# Mutational analysis of a minibinder against archaeal Alba

The target was the DNA/RNA-binding protein Alba from a Thermoprotei archaeon.

Target sequence: MSAAIVRVGKKPVSRYINLCLVFFHSGYDVVRIRARGSRIPKAIEIAERVRKYFMRNVLIEKVEIGSDMITMHGGIPRRISTIIITLRRGE

Starting minibinder sequence: DEISEEDLKEVKKYIKENPGTEFSKLLKKYVEKLEKGEVDYELLKQLAIVILREGGPEMLKILKKVI

Here is the predicted structure of the unmutated complex.
């Protein structure tokens, strides 16, 4: 089964935690949590709380940090940091 | 984009109050590069990994100030 994707936005952390849990209980073995810029700490919090408080059999399989080039209204490209945290359900 | 003077002071206070922890050592290097206008993505990754392994609302709060 392919990985489920959770794109972190403005909703509370609890909603994204619940979304991860729904994906795992629906049969996904892997959930990838993605965030950009100021939302990177939020992605870290979601992953930490899923593993620590809700599903102790979930592993942090991979952490990827990078950047994207984005062009804001008005034209000068800027780099924005990105994160992907890959959670894998264990046994 | 830019760390505020207030946030920078709080981050430096945290580093001073938590000398010798893995997070604080990485954070110091990361902030030194930020002060030179450089975002070190490998250091940011290592900061994220420490928080994920050890947990802690204080480390997350500090990370929010430097991002």

All structures and effects on binding described here were computational predictions, and none was measured in a laboratory.

(1) With alanine 48 to leucine and leucine 52 to methionine, the binder was predicted to bind far less avidly than the starting design. Binder Ala48 had rested on target Ile44, while binder Leu52 had lain among target Ile44, Ala47, Glu48, Ile60 and Ile85. The variant could not be placed reliably on the target. A larger or longer side chain may have fitted this largely hydrophobic patch poorly, although neither mutation was tested alone.

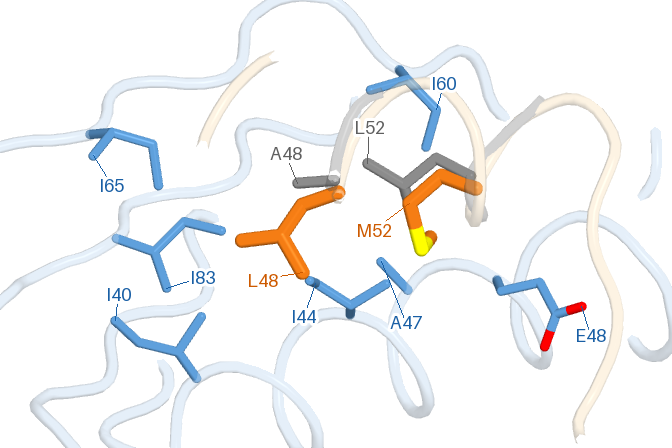
Leucine 52 to methionine and alanine 48 to leucine, overlaid on the earlier pose near target Ile44, Ala47 and Ile60, with old side chains gray, new ones orange and target residues blue. Here and below, any dashes link polar atoms that lie close in one sampled model; the description keeps to bonds found in a majority of the models.

(2) Where leucine 60 was mutated to methionine, the predicted affinity fell sharply. Leu60, in the binder's fourth helix, had contacted Pro41, Ile44 and Glu45 on a target helix, and its replacement left no dependable model of the complex. Since methionine is also hydrophobic, the branched shape of leucine probably mattered.

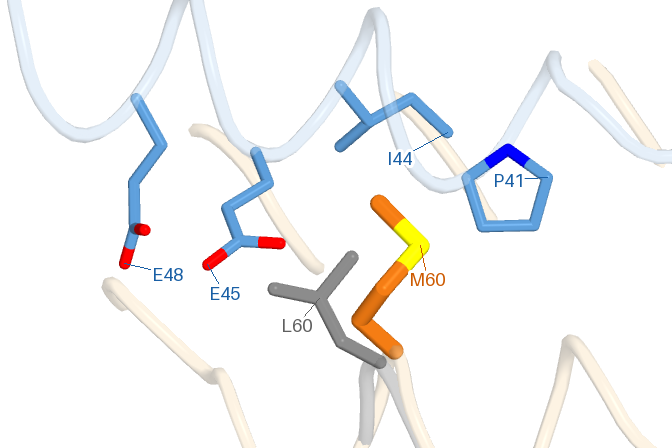
Leucine 60 to methionine, overlaid on the earlier pose beside target Pro41, Ile44, Glu45 and Glu48.

(3) In the calculations, tyrosine 41 to lysine appeared to boost binding greatly. Tyr41, in the binder's third helix, had lain against target Ile65, Ser67 and Ser81, whereas lysine met Ile65 and Gly66 of the same target sheet. Elsewhere, binder Ile67 shifted from target Ile40 to Ser38. A flexible chain may have suited the strand better than the phenol ring, but the contacts did not account for so large a gain. This variant became the running best.

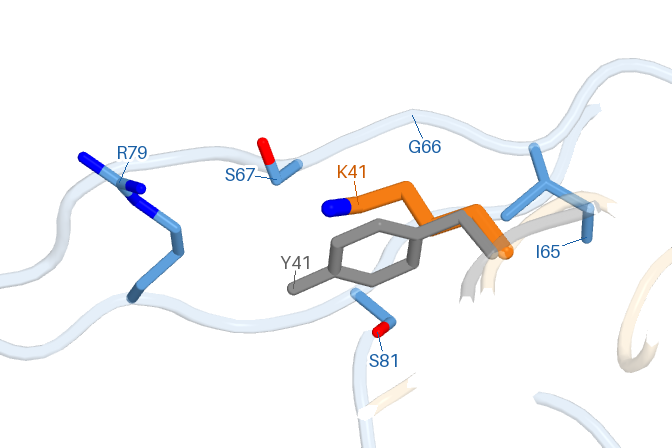
Tyrosine 41 to lysine, with target Ile65, Gly66, Ser67 and Ser81.

(4) The binder bearing aspartate 1 to asparagine and lysine 64 to valine fell far short of the running best in the predictions. At the binder's N-terminus, a salt bridge to target Arg78 dwindled to a marginal contact. Binder Val64 still met target Pro41, as lysine had, but binder Ile67 lost touch with target Ser38. The low helix propensity of valine may have been a liability in the fourth helix, though the two effects could not be separated.

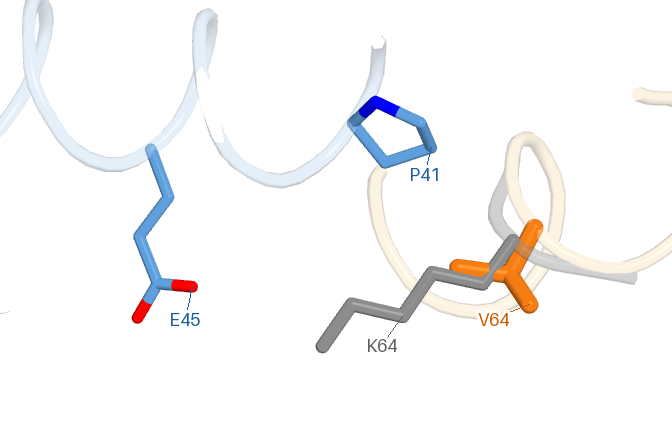
Lysine 64 to valine, with target Pro41 and Glu45.

(5) With lysine 45 to methionine and glycine 56 to arginine, the binder was expected to hold the target much less tightly. Binder Lys45 had lain across target Val63 and Ile65, and binder Gly56, in the loop before the fourth helix, had grazed target Glu48. No trustworthy arrangement emerged for the variant. Glycine permits turns that other residues adopt with difficulty, so strain in this loop was one possible cause.

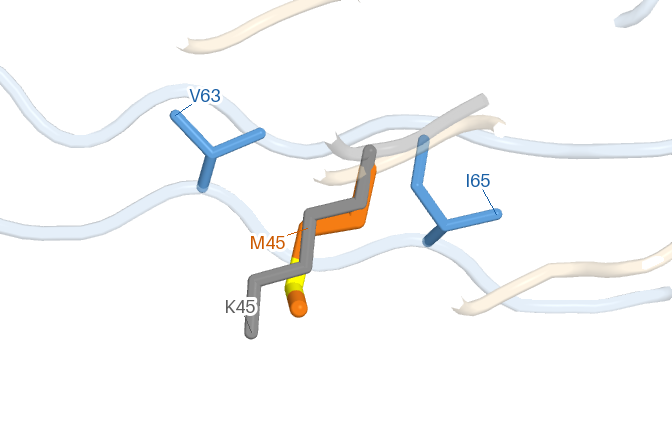
Lysine 45 to methionine, with target Val63 and Ile65.

(6) Where lysine 41 to methionine was combined with isoleucine 49 to tryptophan, the computed affinity dropped steeply. Binder Lys41 had contacted target Ile65 and Gly66, and binder Ile49, two helical turns along, had touched target Val63. The variant's position was uncertain, so either the lost charge or the bulky indole could have been responsible.

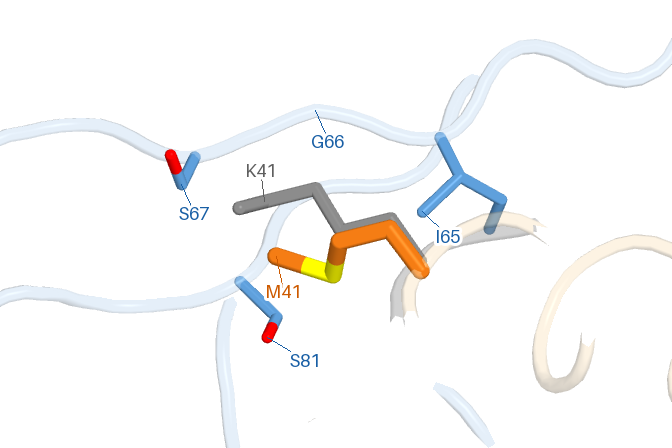
Lysine 41 to methionine, with target Ile65, Gly66, Ser67 and Ser81.

(7) As modelled, aspartate 1 to threonine together with leucine 52 to phenylalanine appeared to compromise binding severely. The variant lacked the charge that had paired with target Arg78, and it had no well-defined binding mode. A rigid aromatic ring may have been too large for the site between target Ile44, Ile60 and Ile85, an inference consistent with variant 1.

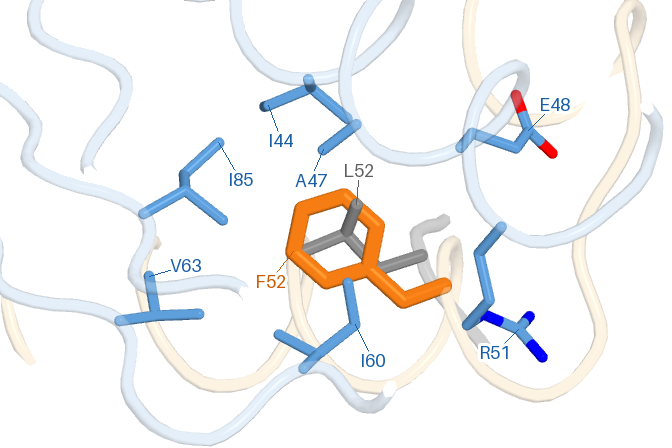
Leucine 52 to phenylalanine, with target Ile44, Ala47, Ile60 and Ile85.

(8) The binder bearing proline 57 to lysine and isoleucine 67 to valine outperformed the running best in predicted binding. At the binder's C-terminus, isoleucine had touched target Ser38 and Pro41, whereas valine sat on the more hydrophobic pair Ile40 and Pro41. Binder Lys64 also gained a salt bridge to target Glu45. Neither residue at binder position 57 made a persistent contact, so any contribution was probably indirect, perhaps through the seating of the fourth helix. Both mutations were carried forward.

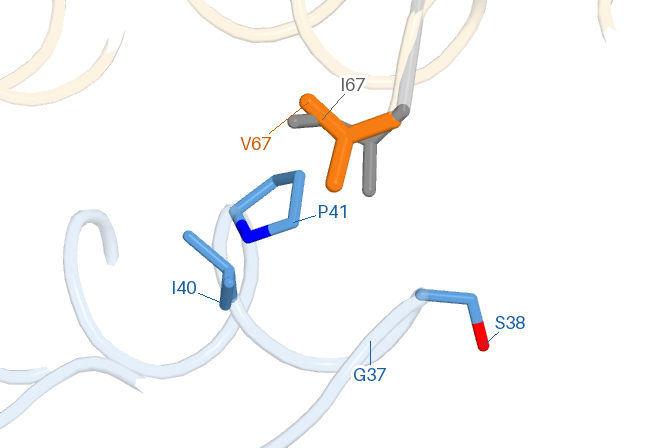
Isoleucine 67 to valine, with target Gly37, Ser38, Ile40 and Pro41.

(9) With lysine 41 to arginine and isoleucine 49 to valine, the binder was predicted to bind more avidly. In the running best, binder Lys41 had contacted target Ile65 and Gly66 and hydrogen-bonded to Ser67. Arginine spanned target Ile65, Ser67, Arg79 and Ser81, with a hydrogen bond to Ser81, while binder Val49 simply kept the contact with target Val63. The reach of the guanidinium group offered a plausible explanation, although it was not isolated. Both mutations entered the running best.

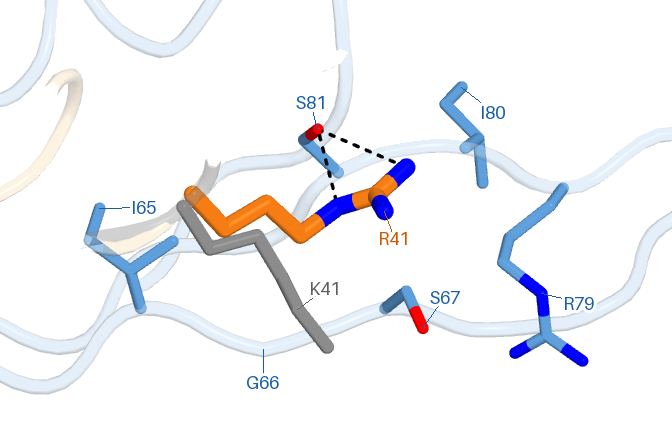
Lysine 41 to arginine, with target Ile65, Ser67, Arg79 and Ser81.

(10) Where arginine 41 to lysine was paired with glycine 55 to leucine, the modelled affinity declined markedly. Binder Lys41 retreated to target Ile65 and Gly66, and binder Asp1 lost its salt bridge to target Arg78. In the binder's loop, Gly55 had only brushed target Glu48, whereas leucine lay against both Glu48 and Lys52. That extra contact apparently could not offset the loss of arginine, of loop flexibility, or of both.

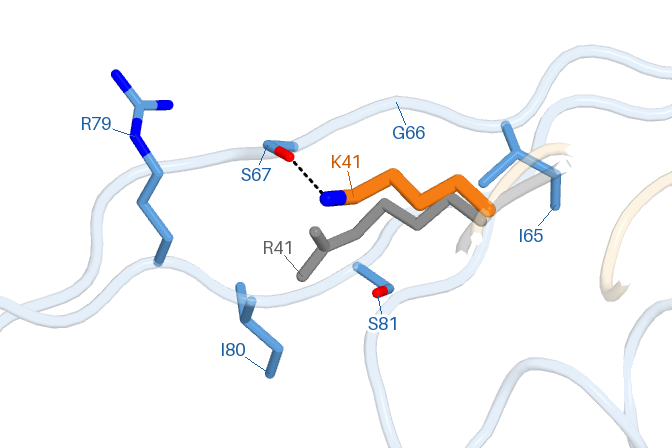
Arginine 41 to lysine, with target Ile65, Gly66, Arg79 and Ser81.

(11) According to the predictions, arginine 41 to glutamine with glycine 55 to glutamate weakened binding greatly. Binder Gln41 contacted target Ile65 and hydrogen-bonded to the backbone of Gly66, but did not reach Ser81. Binder Glu55 formed a salt bridge with target Lys52. Once more, an attractive new contact at position 55 accompanied a poorer result, hinting that the loop needed glycine.

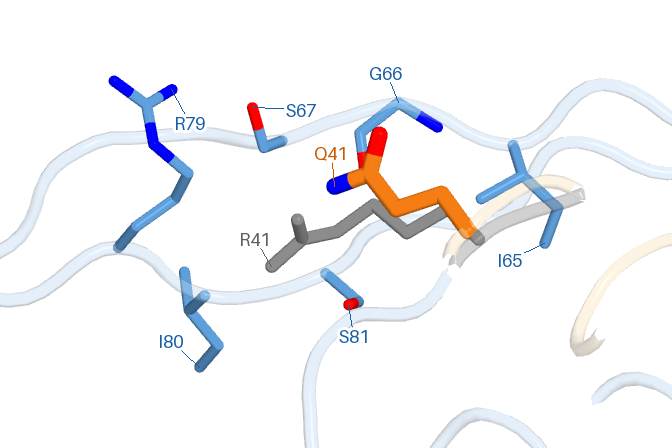
Arginine 41 to glutamine, with target Ile65, Gly66, Ser67 and Ser81.

(12) The binder bearing arginine 41 to glutamine and leucine 52 to valine was computed to underperform the running best by a wide margin. Its placement on the target was unresolved. Because glutamine had allowed a defined complex in variant 11, suspicion fell on valine, which may have been too short to reach target Ile60 and Ile85.

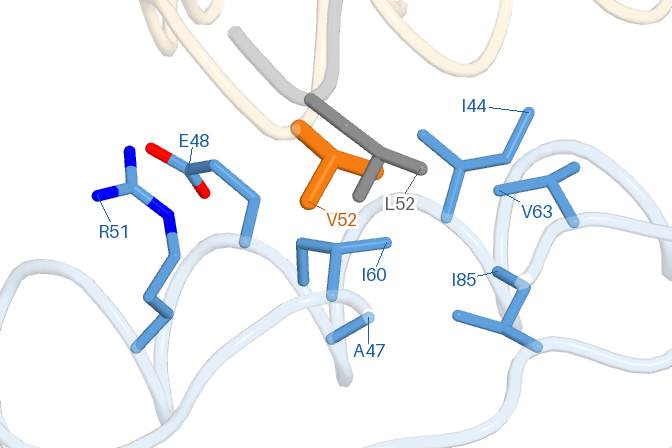
Leucine 52 to valine, with target Ile44, Ala47, Ile60 and Ile85.

(13) With glycine 55 to methionine and valine 67 to histidine, the binder was expected to bind far less avidly. Binder Met55 lay against target Glu48 and Lys52, but nearby binder Leu52 lost its contact with target Ile85. Binder His67 stayed on target Pro41 and exchanged the Ile40 contact for a hydrogen bond to the backbone of Gly37. The hydrophobic packing surrendered at these sites may have been worth more than the interactions gained.

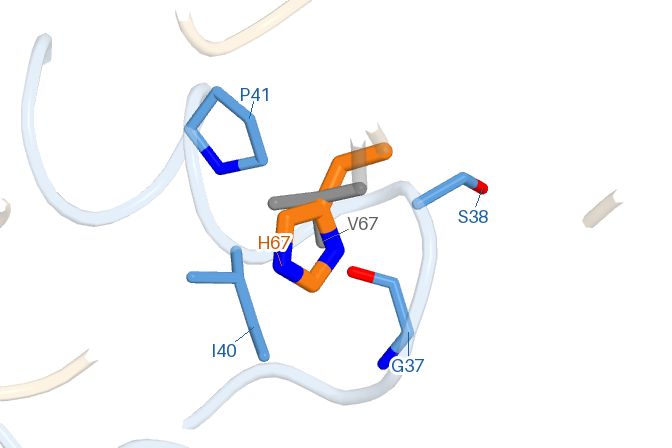
Valine 67 to histidine, with target Gly37, Ser38, Ile40 and Pro41.

(14) Where arginine 41 to glutamine and leucine 60 to tryptophan were introduced, the predicted affinity fell substantially. No reliable complex was obtained. Beyond the loss of arginine's contacts, the indole probably demanded more room than leucine had occupied against target Pro41, Ile44 and Glu45, where even methionine had been poorly tolerated.

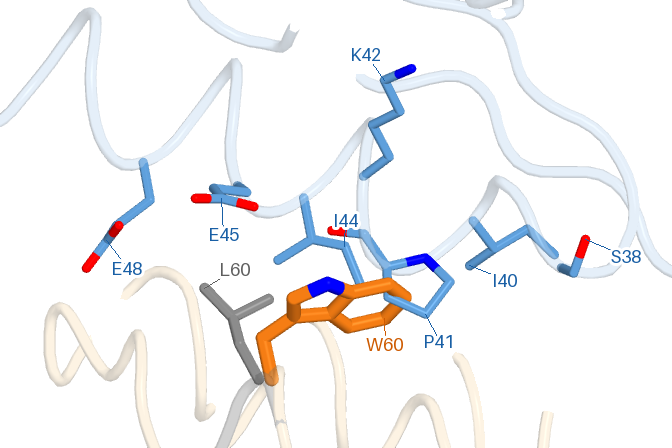
Leucine 60 to tryptophan, overlaid on the earlier pose beside target Pro41, Ile44 and Glu45.

(15) In the calculations, leucine 60 to glutamate with valine 67 to alanine appeared to impair binding severely. Binder Glu60 no longer touched target Pro41 or Ile44, and it brought a negative charge close to target Glu45 and Glu48. Binder Ala67 retained target Pro41 but not Ile40. Charge repulsion and reduced hydrophobic contact were both likely contributors.

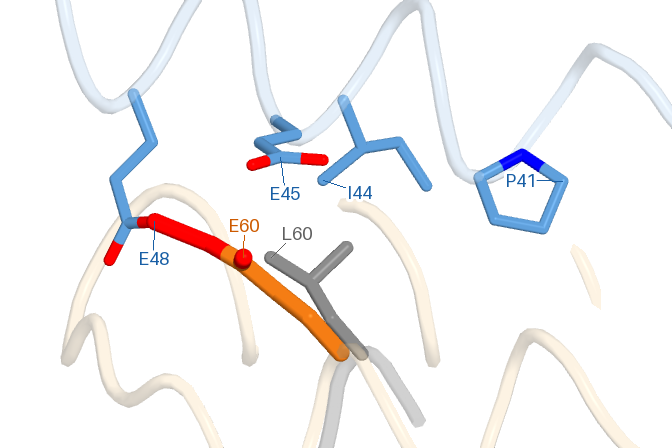
Leucine 60 to glutamate, with target Pro41, Ile44, Glu45 and Glu48.

(16) The binder bearing lysine 45 to tryptophan and glycine 55 to arginine fared far worse than the running best in the predictions. The variant adopted no convincing orientation, so its contacts offered no explanation. Tryptophan may have crowded target Val63 and Ile65, where the slender lysine had lain, but every other replacement of binder Gly55 had also accompanied a large loss.

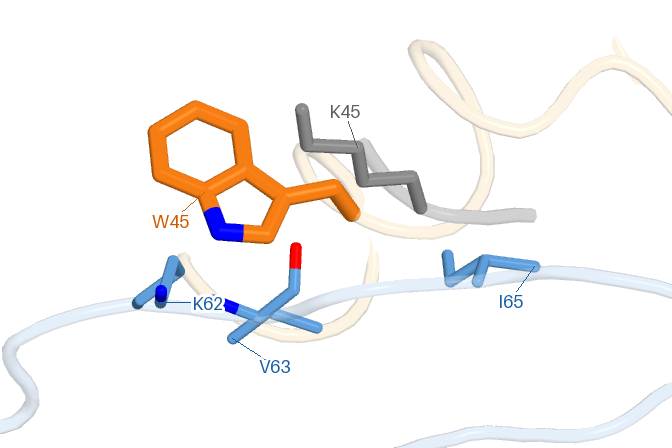
Lysine 45 to tryptophan, with target Lys62, Val63 and Ile65.

(17) With aspartate 1 to alanine and valine 49 to alanine, the binder was predicted to bind much as before. Binder residue 1 lost its salt bridge to target Arg78, and binder residue 49 no longer reached target Val63. Both interactions therefore seemed dispensable, which suggested that the losses in variants 4 and 7 owed more to binder positions 64 and 52. The running best was left unchanged.

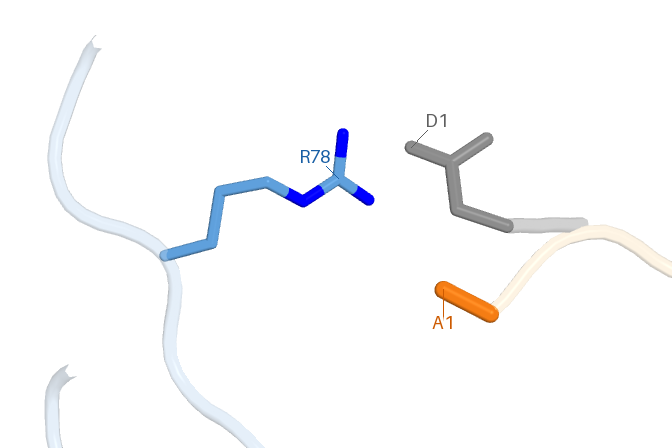
Aspartate 1 to alanine, with target Arg78.

(18) Where arginine 41 to glutamine accompanied lysine 57 to proline, the computed affinity slipped. Binder Gln41 again bonded to the backbone of target Gly66 and missed Ser67, Arg79 and Ser81. Binder Lys57 had made only glancing contact with target Arg49, and proline made no lasting contact. This loss was milder than in variants 11, 12 and 14, which shared the glutamine, implying that their mutations at binder positions 55, 52 and 60 did harm of their own.

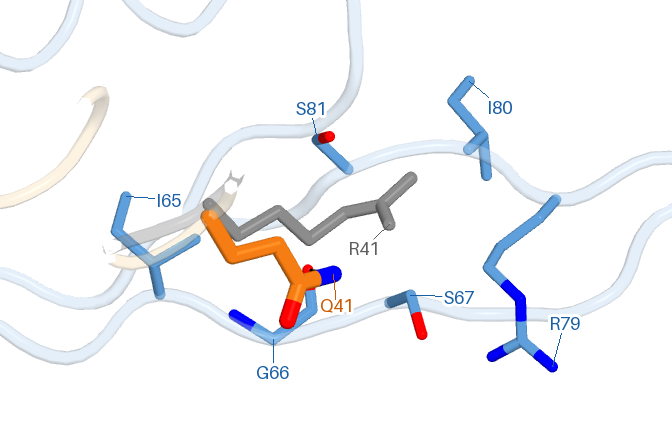
Arginine 41 to glutamine, with target Gly66, Ser67, Arg79 and Ser81.

(19) As modelled, arginine 41 to histidine with lysine 64 to tyrosine appeared to be roughly neutral. Binder His41 covered target Ile65, Gly66 and Ser67 and preserved the hydrogen bond to Ser81. Binder Tyr64 rested on target Pro41 and Lys42, replacing the salt bridge to Glu45 with a hydrogen bond, while binder Leu60 drew away from target Pro41 and Ile44. Retaining the same polar partners may have sufficed, or gains and losses may have cancelled. Neither mutation was kept.

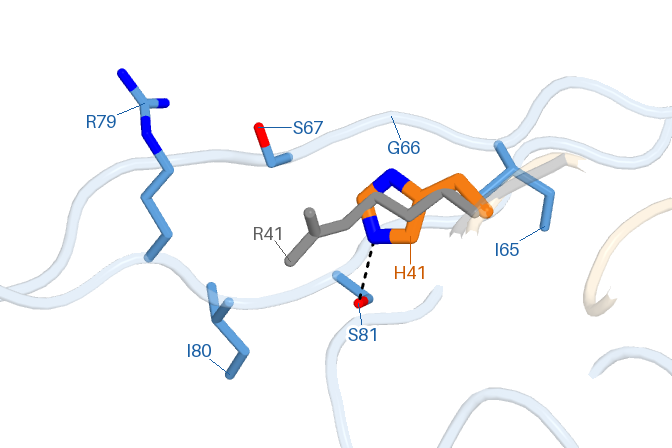
Arginine 41 to histidine, with target Ile65, Gly66, Ser67 and Ser81.

The best design overall was variant 9, which carried tyrosine 41 to arginine, isoleucine 49 to valine, proline 57 to lysine and isoleucine 67 to valine. It was predicted to bind far better than the starting design, and its interface was modelled with confidence.

Final sequence: DEISEEDLKEVKKYIKENPGTEFSKLLKKYVEKLEKGEVDRELLKQLAVVILREGGKEMLKILKKVV

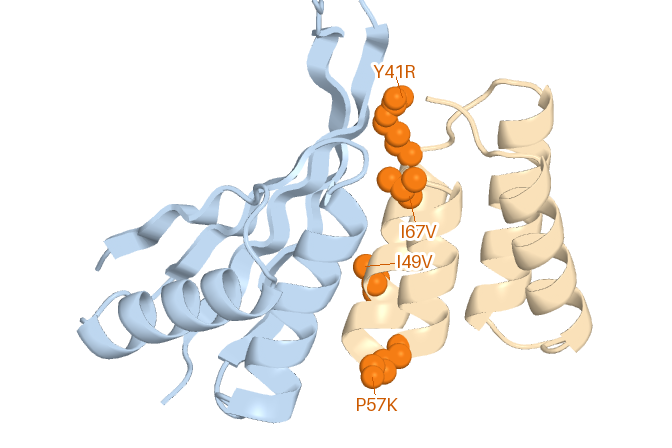
The final complex, with the target pale blue, the binder pale orange and the side chains that differ from the start shown as orange spheres.

Taken together, the predictions favored a closely fitted aliphatic core. Binder Leu52 lay between the target's helix and sheet, Ala48 and Ile51 covered target Ile44, and Leu60 and Leu63 met target Pro41. Leucine was preferred at both 52 and 60, although only position 60 was tested alone. At the binder's C-terminus, the favored design placed valine on target Ile40 and Pro41.

Along the target sheet, the predictions favored a polar residue at binder position 41 that could lie on target Ile65 and hydrogen-bond to Ser81, as arginine and histidine did. They also favored retaining binder Lys45 over target Val63 and Ile65, and a residue at binder position 64, lysine or tyrosine, able to touch target Pro41 while bonding to Glu45. Binder positions 1 and 49 seemed to contribute little. The changes to avoid, mostly inferred from paired mutations, were larger or differently shaped side chains in the core, a negative charge at binder position 60 near target Glu45 and Glu48, and replacement of the binder's loop residues Gly55 and Gly56, even where a new contact resulted.